# Designing an antibody Fv against a Salinibacter ruber plasmid mobilization protein

The target is a plasmid mobilization protein from Salinibacter ruber, or possibly one domain of it: MAKKDQQLTVRVSEEEKREIERRAGAAGRSVSRYLAEAGLSDDGQMEEEKRAELMEELGDILEELQAIGTNVNQIAYRLNARKPVPPEAVERAAEAVEQASDVVIEAIEEVA

The starting Fv, with its heavy and light chains each numbered sequentially: VH: QVQLQQSDAELVKPGASVKISCKASGYTFTSYKMHWAKQKPEQGLEWIGYINPRNGVTKYNEKFKGKATLTADKSSSTAYMQLNSLTSEDSAVYFCKRGLYKHWGQGTTLTVSS VL: DIQMTQSPASLSVSVGETVTITCRASENVRIYLAWYQQKQGKSPQLLVYAAKLLADGVPSRFSGSGSGTQYSLKINSLQSEDFGSYYCQHSLSTPFTFGGGTRLEIK

The two are predicted to dock like this:
Amino acid sequence: MAKKDQQLTVRVSEEEKREIERRAGAAGRSVSRYLAEAGLSDDGQMEEEKRAELMEELGDILEELQAIGTNVNQIAYRLNARKPVPPEAVERAAEAVEQASDVVIEAIEEVA
Amino acid sequence: QVQLQQSDAELVKPGASVKISCKASGYTFTSYKMHWAKQKPEQGLEWIGYINPRNGVTKYNEKFKGKATLTADKSSSTAYMQLNSLTSEDSAVYFCKRGLYKHWGQGTTLTVSS
Amino acid sequence: DIQMTQSPASLSVSVGETVTITCRASENVRIYLAWYQQKQGKSPQLLVYAAKLLADGVPSRFSGSGSGTQYSLKINSLQSEDFGSYYCQHSLSTPFTFGGGTRLEIK
């Protein structure tokens, strides 16, 4: 049987205090209970891990977009110089756009 | 909510054709490609192809060209796969799938039996 | 066509163990890799998309990793509901081939 005889003290801004009080009230809880439940929640740790994975993957998606941009610039350069563009280069660029777009669309749906 | 409702199981004779439907709801039908996959009990999943309902463009796994034909009807939000010249090798569960990842139909079991 | 070689083909393990399933692609598939779980008689269910991103509602004991030609799905602290079949699939270019599958059985 654990007694509730320990205390945690945190310093917050006035804005933070108002928002914490608002959230605790909306949840029907005291501020102390709200903070204890939030701090003990597995959801808080899982959210941080998911966020880190998303940030890393956003970097990988950015690399895909940059590679597409490079290929499109090469196509545009050749067209502006009135040089031939291999048909397969255009096809590869179009496919890359479609695949990256499909990934982004599905990722947006997953986080929405 | 996204739902893909496939047509009922089929029992057919060799040499026949069958048309499996996949009725979509809960999203804009023309915003996602519709993919199809085959699964035999012992052999895992095979990608058949997709159709883009917006413009009718299809892509097929070469293995299924001539076997499968993919179509889509925008007015009913329904994708179709026709399988021709059926043999026992075509007996499988067939799935539709919206887009790359998450949403699968419930599967349609096709049994080709003499 | 890009070949997806998945290993092991089957695995017999106990609840609480940690499992790693691998897929090797015959060419670099970059971020275009997904993992699915399939229970017998059911449709596949997405676990991981874009190689590393966990699908909504999937327990955190699942994780995807890898790049290039080597990709892994890890299941920490296996639960009884995790038994079933697992598949990878690439979506870099058509055909979007699947791995051969891994059947995960209770020991």

All structures and binding effects here are computed rather than measured, and may be mistaken.

Round 1. Following heavy K102E + light Y49R, predicted binding is worse than for the starting design, our first reference. Heavy Lys102 forms a salt bridge with target Glu110, while light Tyr49 rests against target Ala107 and Glu110. The variant cannot be placed reliably on the target. Putting glutamate opposite glutamate plausibly turns attraction into repulsion, though either change could be responsible.

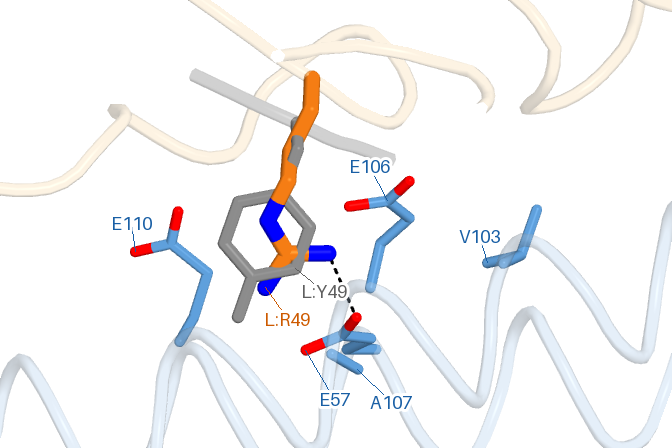
Light Y49R near target Ala107 and Glu110, with the old side chain gray, the new one orange and target residues blue. Here and below, any dashes link polar atoms that lie close in one sampled model; some don't hold up in repeat predictions, and the text doesn't count them.

Round 2. The light Y32K + Y49H variant is predicted to bind worse than the reference. Light Tyr32 hydrogen-bonds to target Glu64 and lies against it, Gln99, Ala100 and Val103. No dependable model of the new contacts emerges. Lysine complements the nearby acid but probably cannot cover that surface as a ring does, and light Tyr49 is lost at the same time.

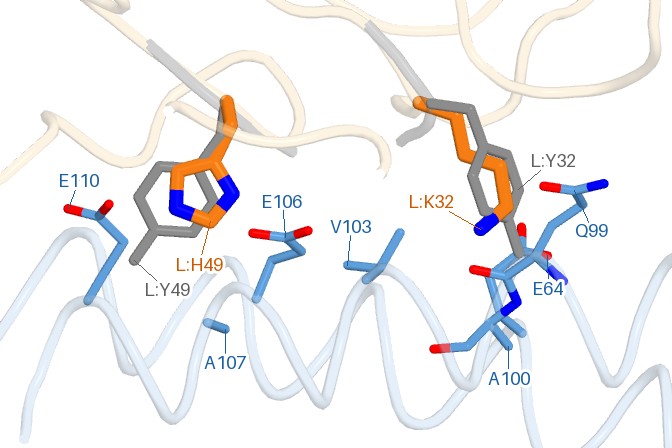
Light Y32K + Y49H, laid onto the earlier design's pose, near target Glu64, Val103, Ala107 and Glu110.

Round 3. With heavy Y101F + light S93Y, predicted affinity rises, and this becomes the reference. Heavy Phe101 keeps tyrosine's contact with target Glu106, adds a backbone hydrogen bond to it, and reaches the nonpolar Val103. Light Tyr93 meets target Arg92 and Glu95, where serine had no steady partner. Light Glu27 also gains a salt bridge to target Arg92, and light Ser91 a backbone hydrogen bond to target Gln99. Either change may contribute.

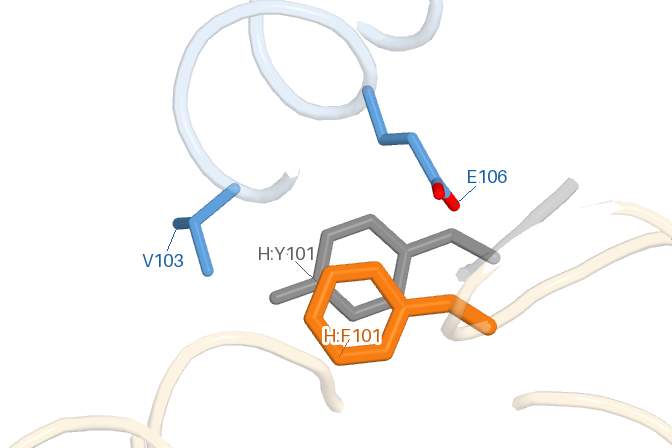
Heavy Y101F beside target Val103 and Glu106.

Round 4. For heavy F101V + light Y93P, predicted binding suffers. Both new rings are removed, and the variant's position is uncertain. Valine may be too short to span target Val103 and Glu106, while proline may distort the loop facing target Arg92 and Glu95.

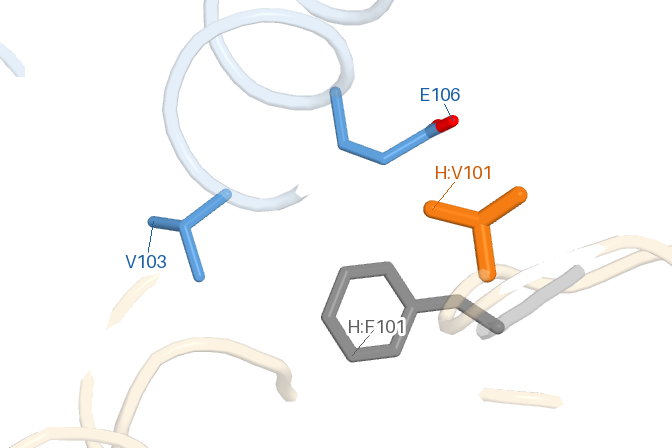
Heavy F101V beside target Val103 and Glu106.

Round 5. Following heavy F101L, the target is expected to be bound less well than by the reference. The model does not settle what replaces phenylalanine's contacts with target Val103 and Glu106. Because leucine is also hydrophobic, this lone change suggests that the ring's size or flat shape matters.

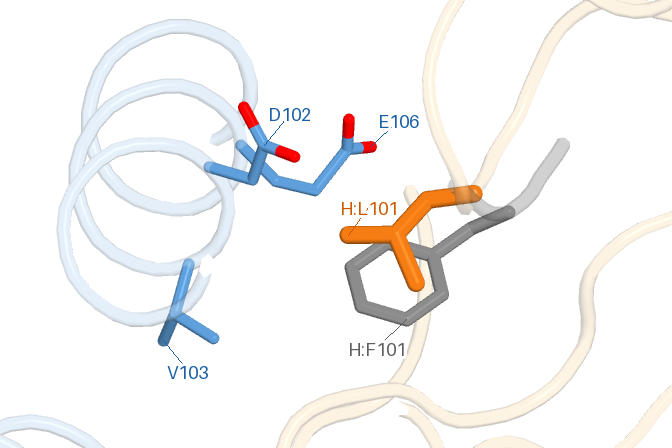
Heavy F101L near target Asp102, Val103 and Glu106.

Round 6. The light Y93T variant is predicted to bind about equally, so the reference keeps Tyr93. Threonine gives up the contacts with target Arg92 and Glu95, and light Glu27 loses its salt bridge to that arginine. These contacts seem dispensable, which hints, without proving it, that heavy Y101F matters more in round 3.

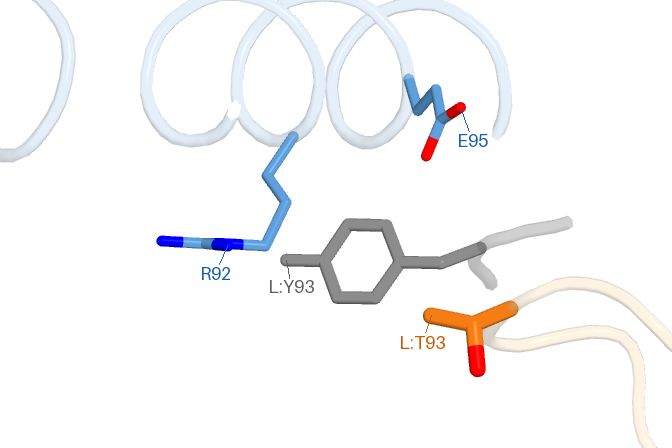
Light Y93T near target Arg92 and Glu95.

Round 7. With light Y32D + L54F + Y93W, predicted affinity falls sharply, and no reliable complex emerges. In the reference, light Leu54 only grazes target Glu53, and light Tyr93 appears replaceable. Suspicion therefore falls on light Asp32, which removes a well-packed ring and puts an acid near target Glu64, although this round does not isolate it.

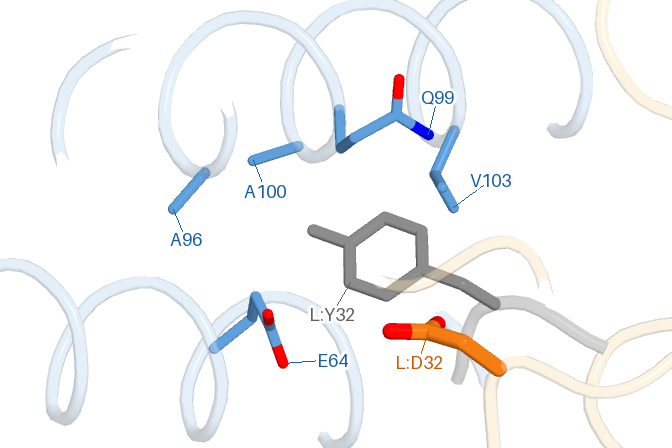
Light Y32D among target Glu64, Gln99, Ala100 and Val103.

Round 8. For heavy K59N + light I31H + light A55K, predicted binding suffers badly. In the reference, heavy Lys59 pairs with target Glu91 and Glu95, light Ile31 leans on target Glu64, and light Ala55 skims target Glu110. The new contacts are unresolved. Lost charge pairing, a polar ring in place of isoleucine, and crowding by the new lysine are all possible causes.

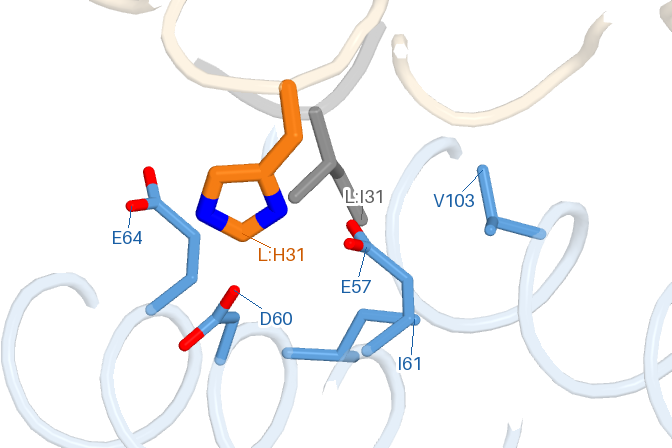
Light I31H near target Asp60, Ile61, Glu64 and Val103.

Round 9. Following light F96L, the target is expected to be bound about as well as by the reference, which stays unchanged. Phenylalanine sits against target Gln99, whereas leucine hardly reaches it. At target Glu95, light Tyr93 loses contact and light Thr94 gains a backbone hydrogen bond, so small gains and losses may cancel.

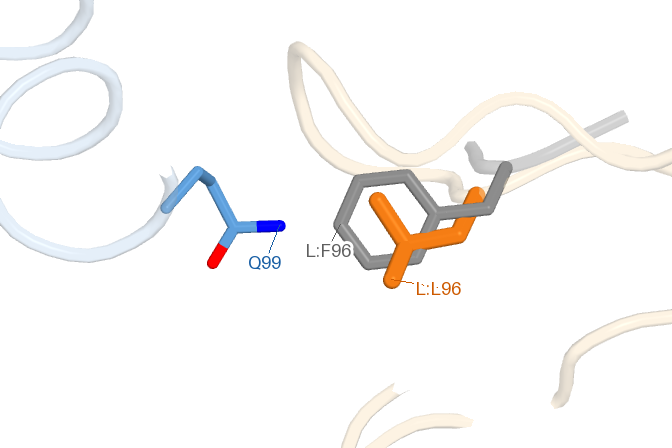
Light F96L beside target Gln99.

Round 10. The heavy F101Q variant is predicted to bind worse. Glutamine still touches target Glu106 but loses the backbone hydrogen bond to it and the contact with Val103. Heavy Leu100 also loses its backbone bond to target Glu106, and heavy Lys33 its salt bridge to target Asp102. Together with the valine and leucine results, this suggests that an aromatic ring helps seat the loop.

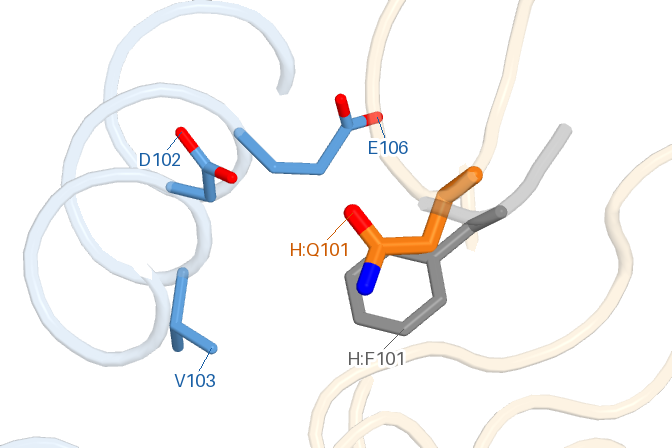
Heavy F101Q near target Asp102, Val103 and Glu106.

Round 11. With light Y49L + K52R + S91A, predicted affinity rises, and all three enter the reference. Light Leu49 retains tyrosine's contacts with target Ala107 and Glu110 and adds Glu106. Light Arg52 preserves the salt bridges to target Glu56 and Asp60, and light Ala91 keeps the backbone bond to target Gln99, which needs no serine hydroxyl. Light Leu53 and Asp56 and heavy Tyr32 also gain packing, suggesting a snugger fit that cannot be credited to one change.

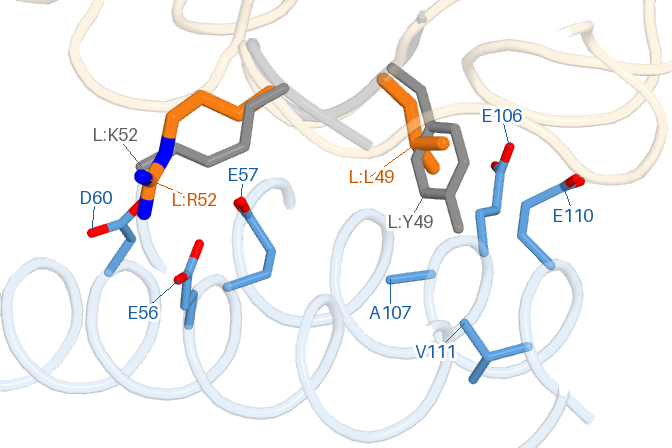
Light K52R + Y49L near target Glu56, Asp60, Glu106, Ala107 and Glu110.

Round 12. For light L54I, predicted binding is essentially unaffected, and the reference keeps leucine. Both side chains merely brush target Glu53, so their branching probably matters little. A salt bridge between light Asp56 and target Lys50 disappears at no evident cost.

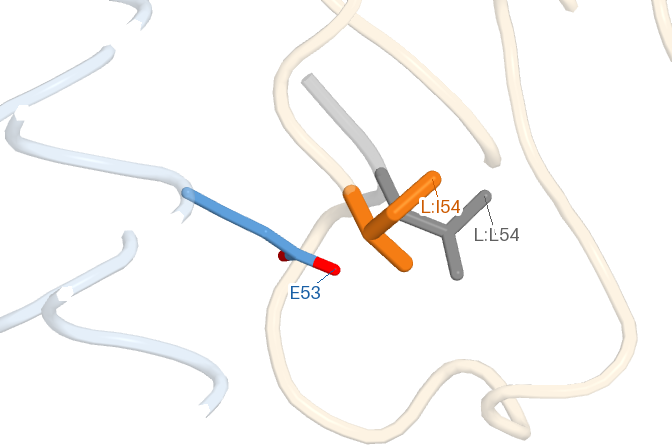
Light L54I beside target Glu53.

Round 13. Following light L92K, the target is expected to be bound better, making this the reference. Like leucine, lysine only grazes target Glu95 and Gln99, though it also approaches Glu64. Light Arg30 switches its salt bridge from target Glu64 to Glu63, and heavy Leu100 gains packing against target Val103 and Glu106. Direct contacts explain little here, but a positive charge may suit the acidic surroundings.

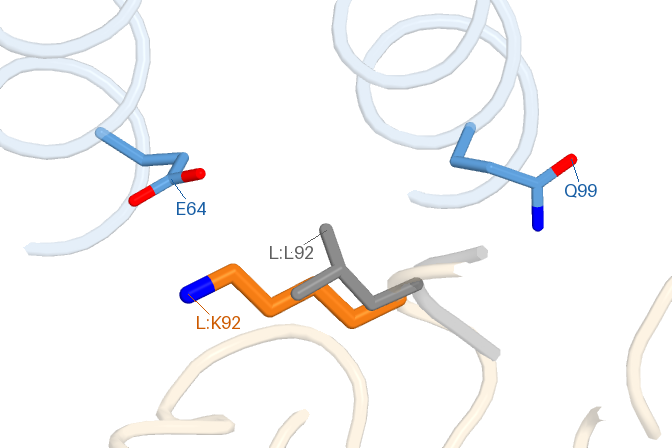
Light L92K near target Glu64 and Gln99.

Round 14. The heavy Y50F + light Y32M variant is predicted to bind far worse. Heavy position 50 loses only a faint contact with target Glu98. Light Met32 touches target Ala100 and Val103 but lacks tyrosine's hydrogen bond to Glu64 and its packing against Glu64 and Gln99. Neighboring light Ile31 loses contacts too. The light change is the likelier cause, though the two are not separated.

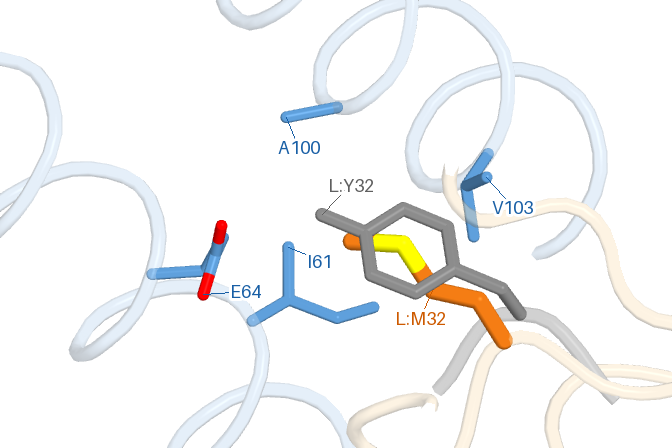
Light Y32M, with the old binder laid onto the new pose, near target Ile61, Glu64, Ala100 and Val103.

Round 15. With light A55N, predicted affinity falls. Both residues make only marginal contact with target Glu110, so the effect looks indirect. Light Leu53 leaves target Ala107 and Val111 for Glu57, and heavy Leu100 loses packing against target Glu106. A side chain larger than alanine may displace the light loop, which would also fit the lysine in round 8.

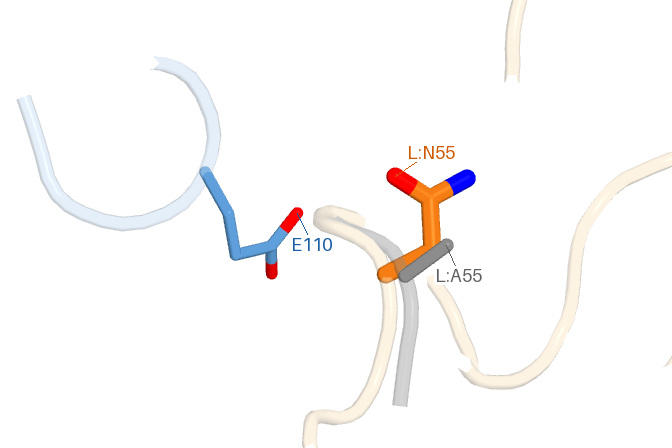
Light A55N beside target Glu110.

Round 16. For light I31L, predicted binding suffers. In the current reference, light Ile31 nestles among target Asp60, Ile61, Glu64, Ala100 and Val103, spanning two helical stretches. Leucine loses Asp60 and Ala100, and light Thr94 drops a hydrogen bond to target Glu95. Since leucine and isoleucine are the same size, branching close to the backbone probably fits this site better.

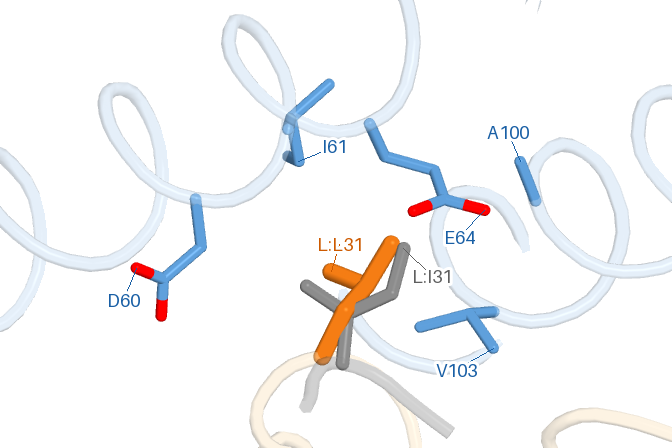
Light I31L among target Asp60, Ile61, Glu64, Ala100 and Val103.

Round 17. Following light R30G + A50G, the target is expected to be bound better, and both glycines join the reference. Light Gly30 gives up arginine's contact with target Asp60 and salt bridge to Glu63, while light position 50 still only skims target Glu57. The backbone bond to target Gln99 passes from light Ala91 to Lys92, and heavy Leu100 and Phe101 lose packing against target Glu106. These contacts do not explain the gain; perhaps glycine lets the loops settle with less strain.

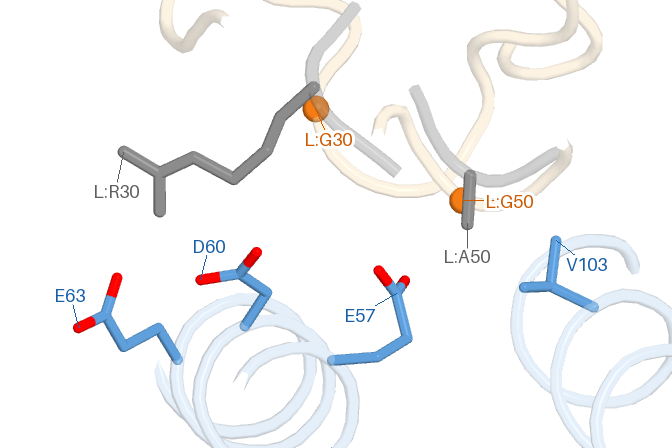
Light R30G + A50G near target Glu57, Asp60, Glu63 and Val103.

Round 18. The heavy R98P variant is predicted to bind far worse. Arginine forms a salt bridge with target Glu109, whereas proline only brushes Glu106. Contacts elsewhere are reshuffled, with heavy Leu100 leaving target Val103 and light Thr94 losing its backbone bond to target Glu95. Both the missing charge and proline's constraint on the base of the loop probably contribute.

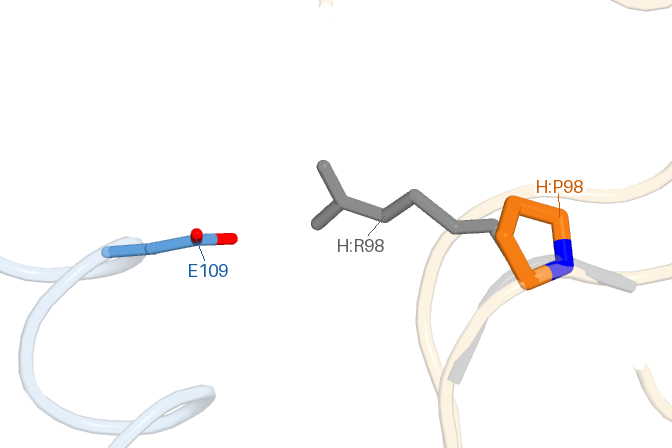
Heavy R98P beside target Glu109.

The best design is the reference from round 17, predicted to bind far better than the start, with a confidently modelled interface. It carries heavy Y101F and light R30G + Y49L + A50G + K52R + S91A + L92K + S93Y.

Its sequence is: VH: QVQLQQSDAELVKPGASVKISCKASGYTFTSYKMHWAKQKPEQGLEWIGYINPRNGVTKYNEKFKGKATLTADKSSSTAYMQLNSLTSEDSAVYFCKRGLFKHWGQGTTLTVSS VL: DIQMTQSPASLSVSVGETVTITCRASENVGIYLAWYQQKQGKSPQLLVLGARLLADGVPSRFSGSGSGTQYSLKINSLQSEDFGSYYCQHAKYTPFTFGGGTRLEIK

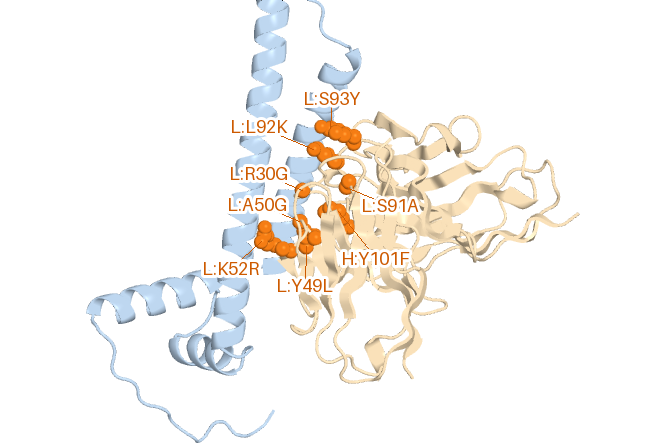
The final complex, with the target pale blue, the binder pale orange and side chains that differ from the start as orange spheres.

The predictions favor a binder that covers the nonpolar patch around target Ala100, Val103 and Ala107 with closely fitting side chains. That means isoleucine at light 31, phenylalanine at heavy 101, and tyrosine at light 32, which also hydrogen-bonds to target Glu64. Leucines at light 49 and 53 extend this packing.

Around that patch, they favor positive charges facing the target's acidic helices: heavy Arg98 at Glu109, heavy Lys102 at Glu110, heavy Lys33 at Glu98 and Asp102, heavy Lys59 at Glu95, and light Arg52 at Glu56 and Asp60. Lysine at light 92 also helps, yet not every salt bridge is needed, since paired glycines at light 30 and 50 are preferred despite losing one. Light 54, 93 and 96 tolerate isoleucine, threonine and leucine, respectively.

The predictions discourage removing the ring at heavy 101, altering the branching at light 31, enlarging light Ala55, or placing proline at heavy 98. On evidence from combined changes only, they also discourage replacing light Tyr32 or setting an acid opposite the target's glutamates.